Side-chain changes in a minibinder for a bacterial PhoU domain-containing protein

An arginine stands on one helix of the target, a bacterial PhoU domain-containing protein, with its charged tip beside a patch of alanine, valine and leucine. A 71-residue minibinder was modelled with its strands across this site. All structures and binding effects described here were calculated, and none was measured.

Target sequence: MVPEIAAGERLAPIFEMLVSMVGASRDSFNRHSLPELNRLQELKKLILTEIGNLSQQVREALEAKSAAERVPGLRRQSILVHLQVMADNLGDLSGSVEKKIKGGVLFSDKAVTQANQLFDQLAGLLRSLLDILKTDNAFLKEYVANTGRQLIQSTHEFATEHEARLIEGVCLPQAAPIFLALLDRLRTIAQHVVDVAQIMAVKP

Starting binder: RRRFDIATLDGFTEAGDFLLEFVEFDDEYYVIIFDADGDYVAVLVFDGDTDFDDIERATDAELARLREERS

The binder's Phe25, Tyr30, Ile32 and Val43 initially covered the target surface around Arg70, Val71 and Leu74, while its loop at Gly38 to Tyr40 paired with the target's Lys203. Each mutant was built on and compared with the reference, the best design up to that point. Changed residues always belong to the binder, and their contact partners to the target.

The first mutant combined Phe12Trp, Glu28Phe and Phe34Arg. Phe12 had rested on Gln198, Ile199 and Val202, Glu28 had formed a salt bridge with Arg70, and Phe34 had touched Val202. For binding the target, the set was predicted to be detrimental. The binder took a different pose, with Trp12 on Gln191, Phe28 on Arg59 and Arg34 paired with Asp195. The new salt bridge apparently did not repay the loss of the original contacts.

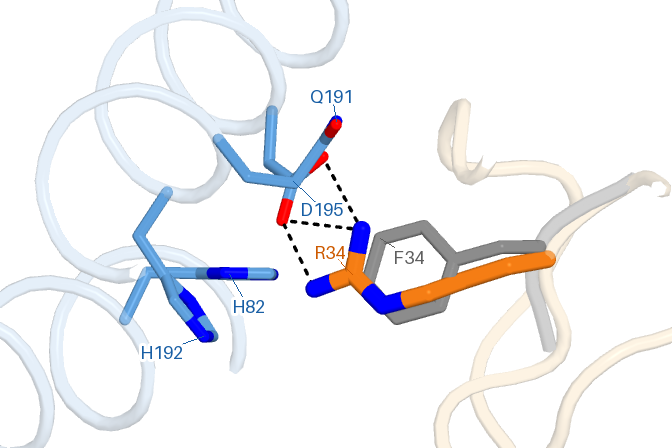
Phe34Arg near the target's Gln191 and Asp195, with the old binder overlaid on the new pose, the old side chain gray, the new one orange and target residues blue. Here and below, any dashes link polar atoms that lie close in one sampled model; some don't hold up in repeat predictions, and the text doesn't count them.

Phe12Arg, Tyr30Phe and Gly38Ser came next. Besides Phe12's packing, they involved Tyr30, which lay on Ala67, Arg70 and Leu74 and hydrogen-bonded to Arg70, and Gly38, whose backbone bonded to that of Lys203. The modelled interface bound far worse. No reliable pose emerged, so the damage could not be assigned to any one change.

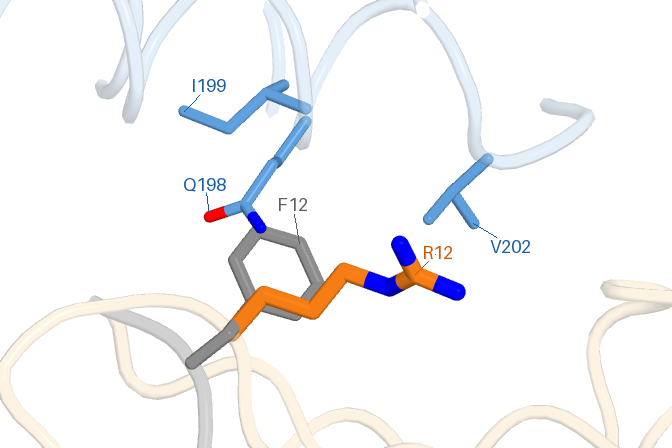
Phe12Arg with the target's Gln198, Ile199 and Val202.

Another mutant carried Asp10Asn, Leu19Ala and Val23Leu. Asp10 had sat near the like-charged Asp195, Leu19 had grazed Val202, and Val23 had touched Leu74. The binder's predicted hold was stronger, and this became the reference. Asn10 lay against Val81 and made a backbone hydrogen bond to His82, Ala19 had no lasting contact, and Leu23 stayed on Leu74. Relief of charge repulsion was a plausible reason, although Asp10Asn was never tried alone.

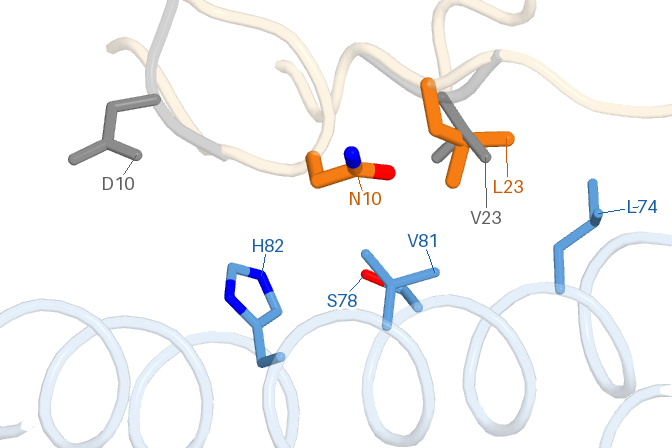
Asp10Asn and Val23Leu with the target's Leu74, Val81 and His82, the old binder overlaid on the new pose.

Phe34Trp enlarged a ring that rested on Val202 and Pro204. The calculation marked it as a worse binder. Trp34 reached Val71, Arg75, Val202 and Lys203, but the binder's Glu21 lost its hydrogen bond to Ser78, and its Tyr40 lost both Pro204 and a backbone bond to Lys203. In these surroundings, the larger ring seemed to be accommodated at its neighbours' expense.

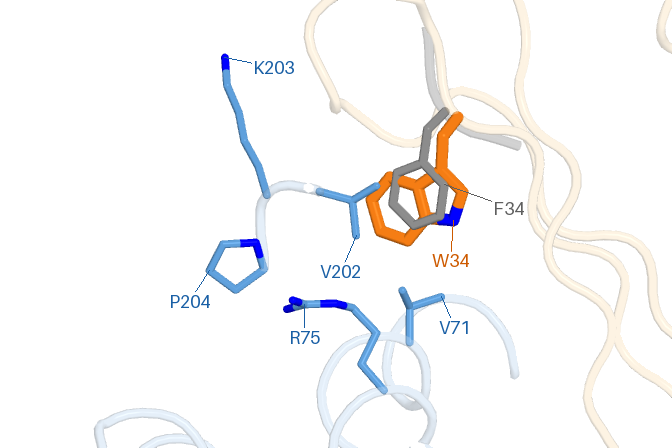
Phe34Trp among the target's Val71, Arg75, Val202 and Lys203.

Tyr30Phe, on its own, removed the hydroxyl from a residue that touched Ala67 and Leu74 and hydrogen-bonded to Arg70. Its computed effect on binding was severely detrimental. Phe30 kept only Leu74, and the binder's Val43 came off Ala68. The hydroxyl probably helped seat the ring, since packing disappeared along with the bond.

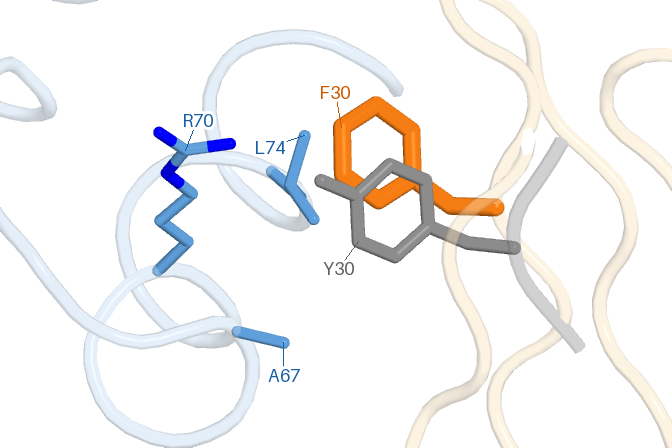
Tyr30Phe with the target's Ala67, Arg70 and Leu74.

Glu21Ile, Leu23Val and Ile32Met were made together. Glu21 had hydrogen-bonded to Ser78, Leu23 had touched Leu74, and Ile32 had touched Val71. This interface was predicted to bind better, and the mutant became the reference. In a shifted pose, Ile21 met Ile199, the restored Val23 touched Leu74, Gln77 and Ser78, and Met32 spanned Val71 and Leu74. Added nonpolar packing may have outweighed the contacts that the binder's Asn10 and Phe12 gave up, though no single change could be credited.

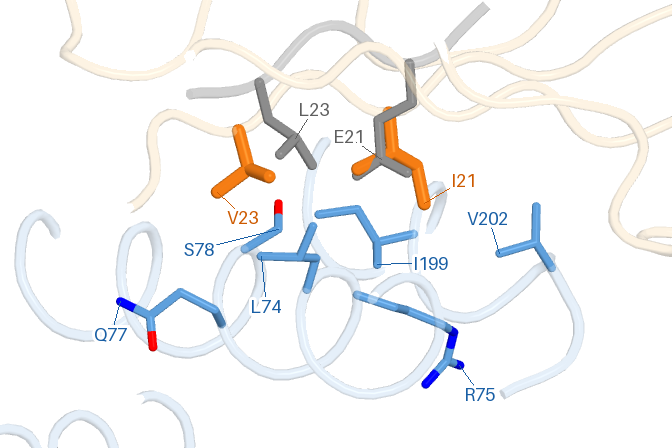
Leu23Val and Glu21Ile near the target's Leu74, Gln77, Ser78 and Ile199.

Gly11Ala, Ile21Ala and Phe34Tyr followed. Gly11 had brushed Gln198, Ile21 had leaned on Ile199, and Phe34 had covered Val71 and Val202. The modelled hold on the target was weaker. The pose moved, and although Ala11 still brushed Gln198, Ala21 had no stable partner and Tyr34 kept only Val202. Thinner hydrophobic packing was the likely cost.

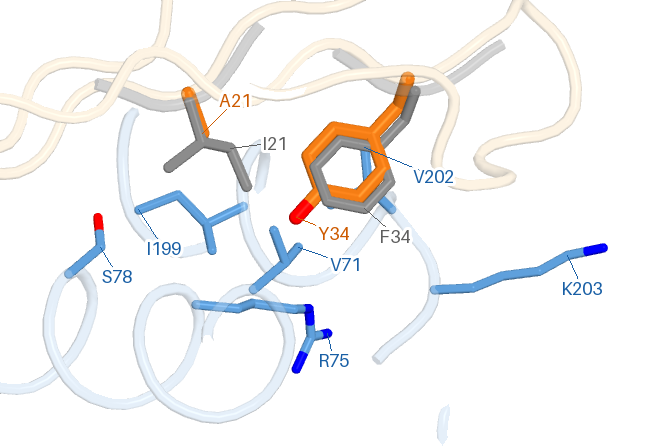
Phe34Tyr and Ile21Ala near the target's Val71, Ile199 and Val202.

Tyr30His put a smaller, more polar ring at the position touching Ala67, Leu74 and Arg70. It was computed to be a far worse binder, with no dependable pose. Histidine can form hydrogen bonds, but presumably matched neither tyrosine's reach nor its nonpolar surface.

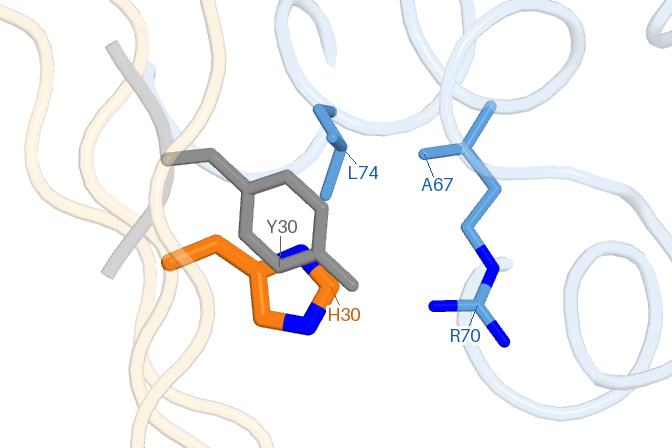
Tyr30His with the target's Ala67, Arg70 and Leu74.

Ile6Asn altered a loop residue with no regular target contact. As far as predicted binding went, it was about neutral, and the reference stayed. Asn6 was equally uninvolved. The binder's Asn10 picked up Ser78, Val81 and His82 while its Val23 left Ser78, an exchange that evidently mattered little here.

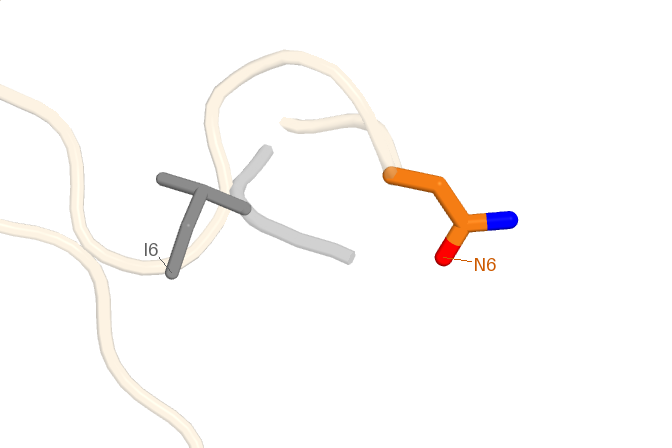
Ile6Asn, with the old binder overlaid on the new pose and no target residue near enough to draw.

Asn10Trp replaced a residue that, in the reference, only skimmed His82 and Gln198. The interface was expected to bind worse. Trp10 merely skimmed Gln198, so its large ring found nothing to settle on, but the contacts did not otherwise explain the decline.

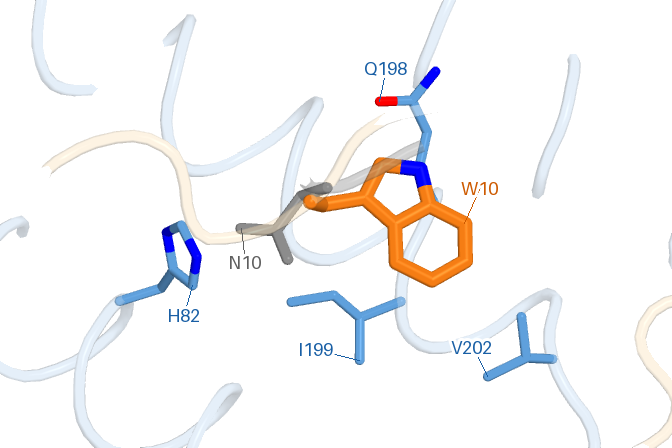
Asn10Trp near the target's His82 and Gln198.

Arg1Ser changed the binder's first residue, which had no persistent partner. The predicted hold was essentially unchanged, and the change was not kept. Ser1 also stayed clear of the target, which probably explained why the lost charge made little difference.

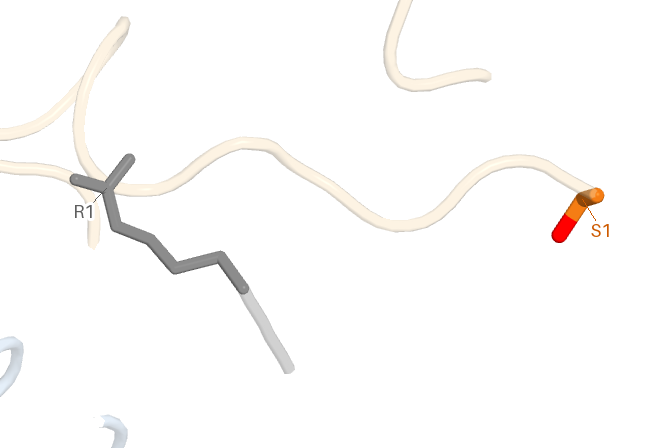
Arg1Ser, with the old binder overlaid on the new pose and no target residue within drawing range.

Arg2Glu, Tyr30Phe and Glu56Asp joined two positions outside the interface with the tyrosine on Ala67, Leu74 and Arg70. The model indicated a worse binder. Glu2 and Asp56 remained uninvolved, and Phe30 again held only Leu74. The binder's Phe25 gained Val58 and Gln77, and its Tyr40 gained Ala68, apparently without making up for the hydroxyl.

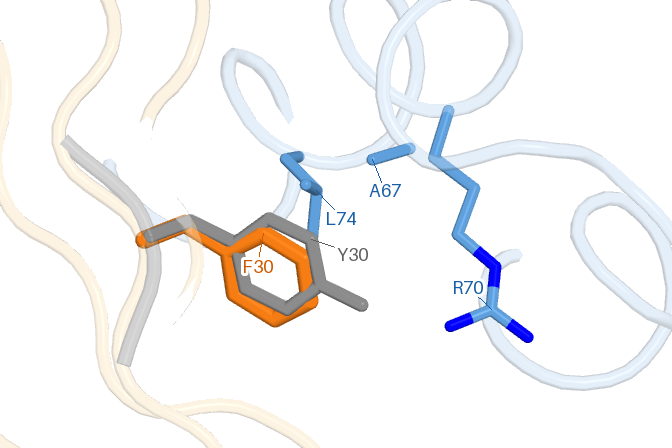
Tyr30Phe beside the target's Ala67, Arg70 and Leu74.

Arg2Trp, Asp26Tyr and Tyr30Leu formed the next mutant. Arg2 had been free of the target, Asp26 had made a salt bridge with Arg59, and Tyr30 had its usual partners. The computed effect on binding was roughly neutral, and the reference stood. Trp2 found no partner and Leu30 touched only Leu74, but in a shifted pose Tyr26 lay against Glu63 and hydrogen-bonded to it. That contact may have compensated, or leucine may have fitted better than the other replacements. Either way, the bond to Arg70 was dispensable in this combination.

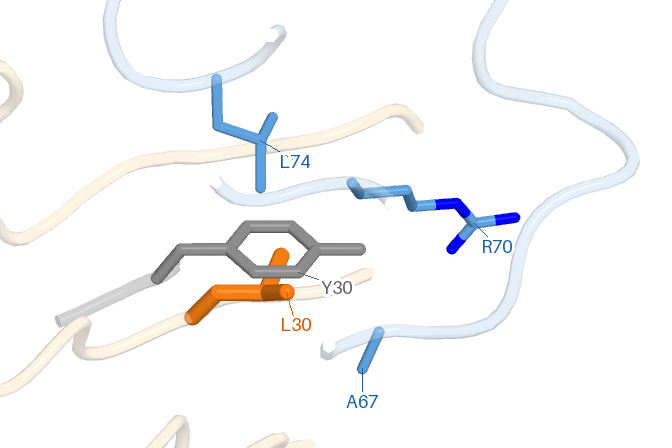
Tyr30Leu with the target's Ala67, Arg70 and Leu74.

Phe34Trp was tried again, now alongside the binder's Ile21, Val23 and Met32, where Phe34 covered Val71 and Val202. The interface was predicted to bind better, and this became the reference. Trp34 kept both valines and added a hydrogen bond to the Lys203 backbone, which an indole NH can donate and phenylalanine cannot. The binder's Asn10 also regained Ser78, Val81 and His82, while its Asp26 lost the bridge to Arg59. The pose shift that came with Ile21, Val23 and Met32 had probably let the same ring sit more favorably than before.

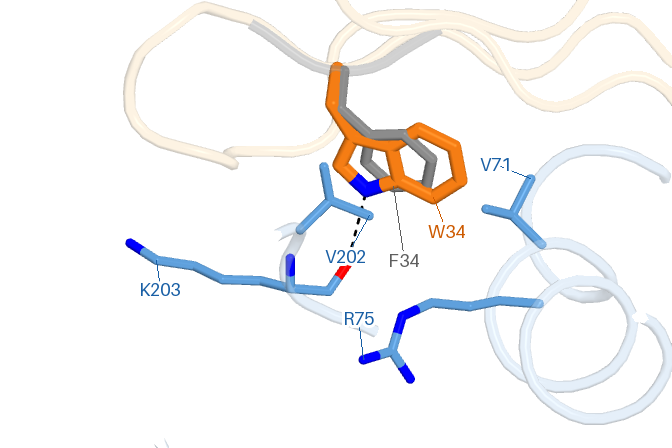
Phe34Trp with the target's Val71, Arg75, Val202 and Lys203.

Ala7Thr, Phe22Thr and Ala61Arg all changed residues without a consistent target contact. The binder's modelled hold was far weaker. Thr22 just reached Ser78, the other two stayed away, and the binder's Asn10 lost Ser78, Val81 and His82. Those contacts did not account for so large a drop. Removing Phe22 may have disturbed the binder's own core, but that was untested.

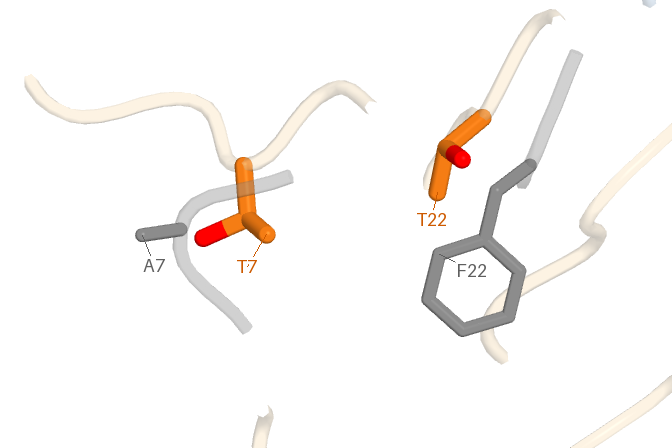
Ala7Thr and Phe22Thr, with no target residue close enough to show.

Phe12Met, Phe25Gln and Asp37Glu came together. Phe12 had rested on Gln198 and Ile199, Phe25 on Arg59, Leu62, Arg70 and Leu74, and Asp37 had grazed Lys203. The calculation suggested a binder of about equal strength, so the reference stayed. Met12 kept the old contacts and added Val202, Gln25 retained Leu62 and Leu74, and Glu37 still grazed Lys203. A gain at position 12 may have offset a loss at 25, or neither ring was essential.

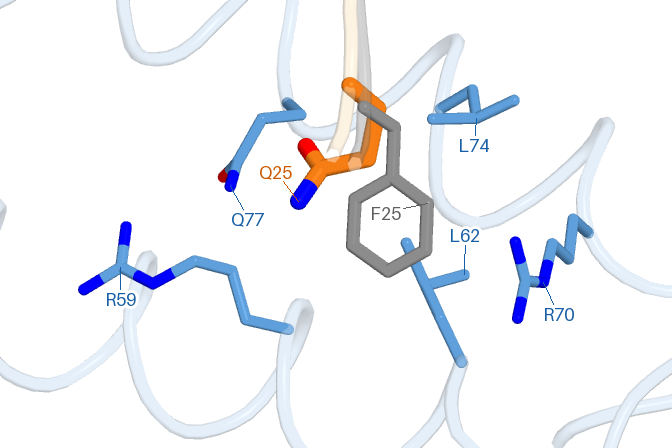
Phe25Gln near the target's Arg59, Leu62, Arg70 and Leu74.

Glu14Lys, Val23Leu and Tyr30Phe involved a glutamate away from the target, a valine on Leu74, and the tyrosine bonded to Arg70. The set was predicted to be detrimental to binding. Lys14 found no partner and Leu23 added Gln77. Phe30 lay on Arg70 and Leu74 but lost Ala67 and the hydrogen bond, and the binder's Asn10 came away from the target. The missing hydroxyl was the likeliest cause, given the earlier Tyr30Phe mutants.

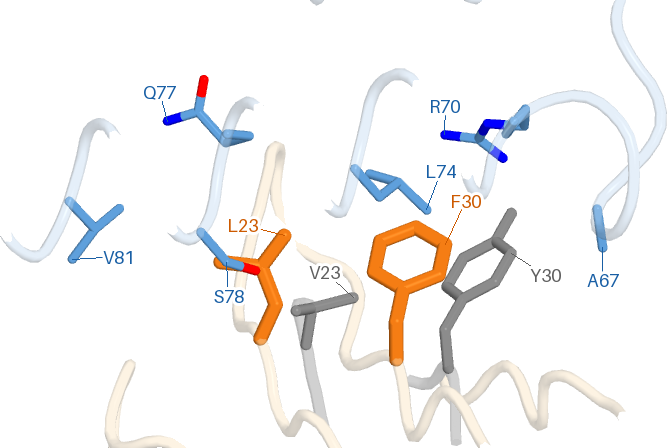
Tyr30Phe and Val23Leu near the target's Ala67, Arg70, Leu74 and Gln77.

The best design overall was the reference set by the second Phe34Trp mutant, carrying Asp10Asn, Leu19Ala, Glu21Ile, Ile32Met and Phe34Trp. It was predicted to bind far better than the start, with a confidently modelled interface.

Final binder: RRRFDIATLNGFTEAGDFALIFVEFDDEYYVMIWDADGDYVAVLVFDGDTDFDDIERATDAELARLREERS

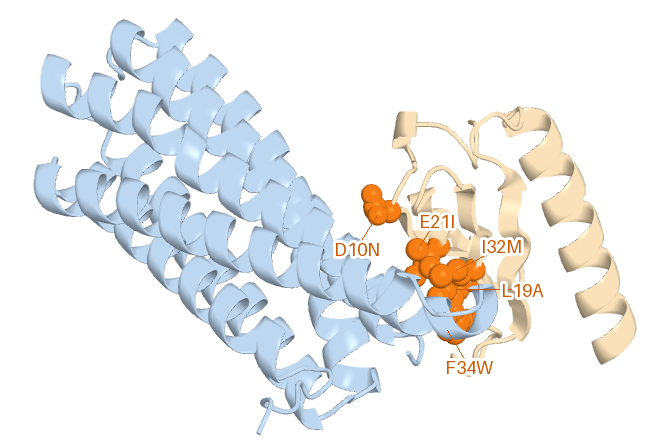
The final complex, with the target pale blue, the binder pale orange and side chains that differ from the start as orange spheres.

The predictions favored nonpolar cover over the target's Ala67, Val71, Leu74, Ile199 and Val202, with hydrogen bonds at the edges. On the binder, position 30 was best left as tyrosine, lying across Ala67 and Leu74 and bonding to Arg70. Phenylalanine and histidine were disfavored there, and leucine broke even only alongside other changes. Tryptophan at 34 covered Val71 and Val202 and bonded to the Lys203 backbone, but helped only once Ile21, Val23 and Met32 had supplied their hydrophobic packing. The binder's Gly38 and Asp39 also held Lys203, through a backbone bond and a salt bridge.

Small, neutral asparagine was preferred at binder position 10, where aspartate faced the target's Asp195 and tryptophan found no seat. Positions 12 and 25 tolerated methionine and glutamine together, and positions 1 and 6 accepted small polar residues. Arginine at 12 or 34 and alanine at 21 appeared only in poorer combinations and warranted caution. So did changes away from the interface, since lacking a target contact did not make a residue safe to replace.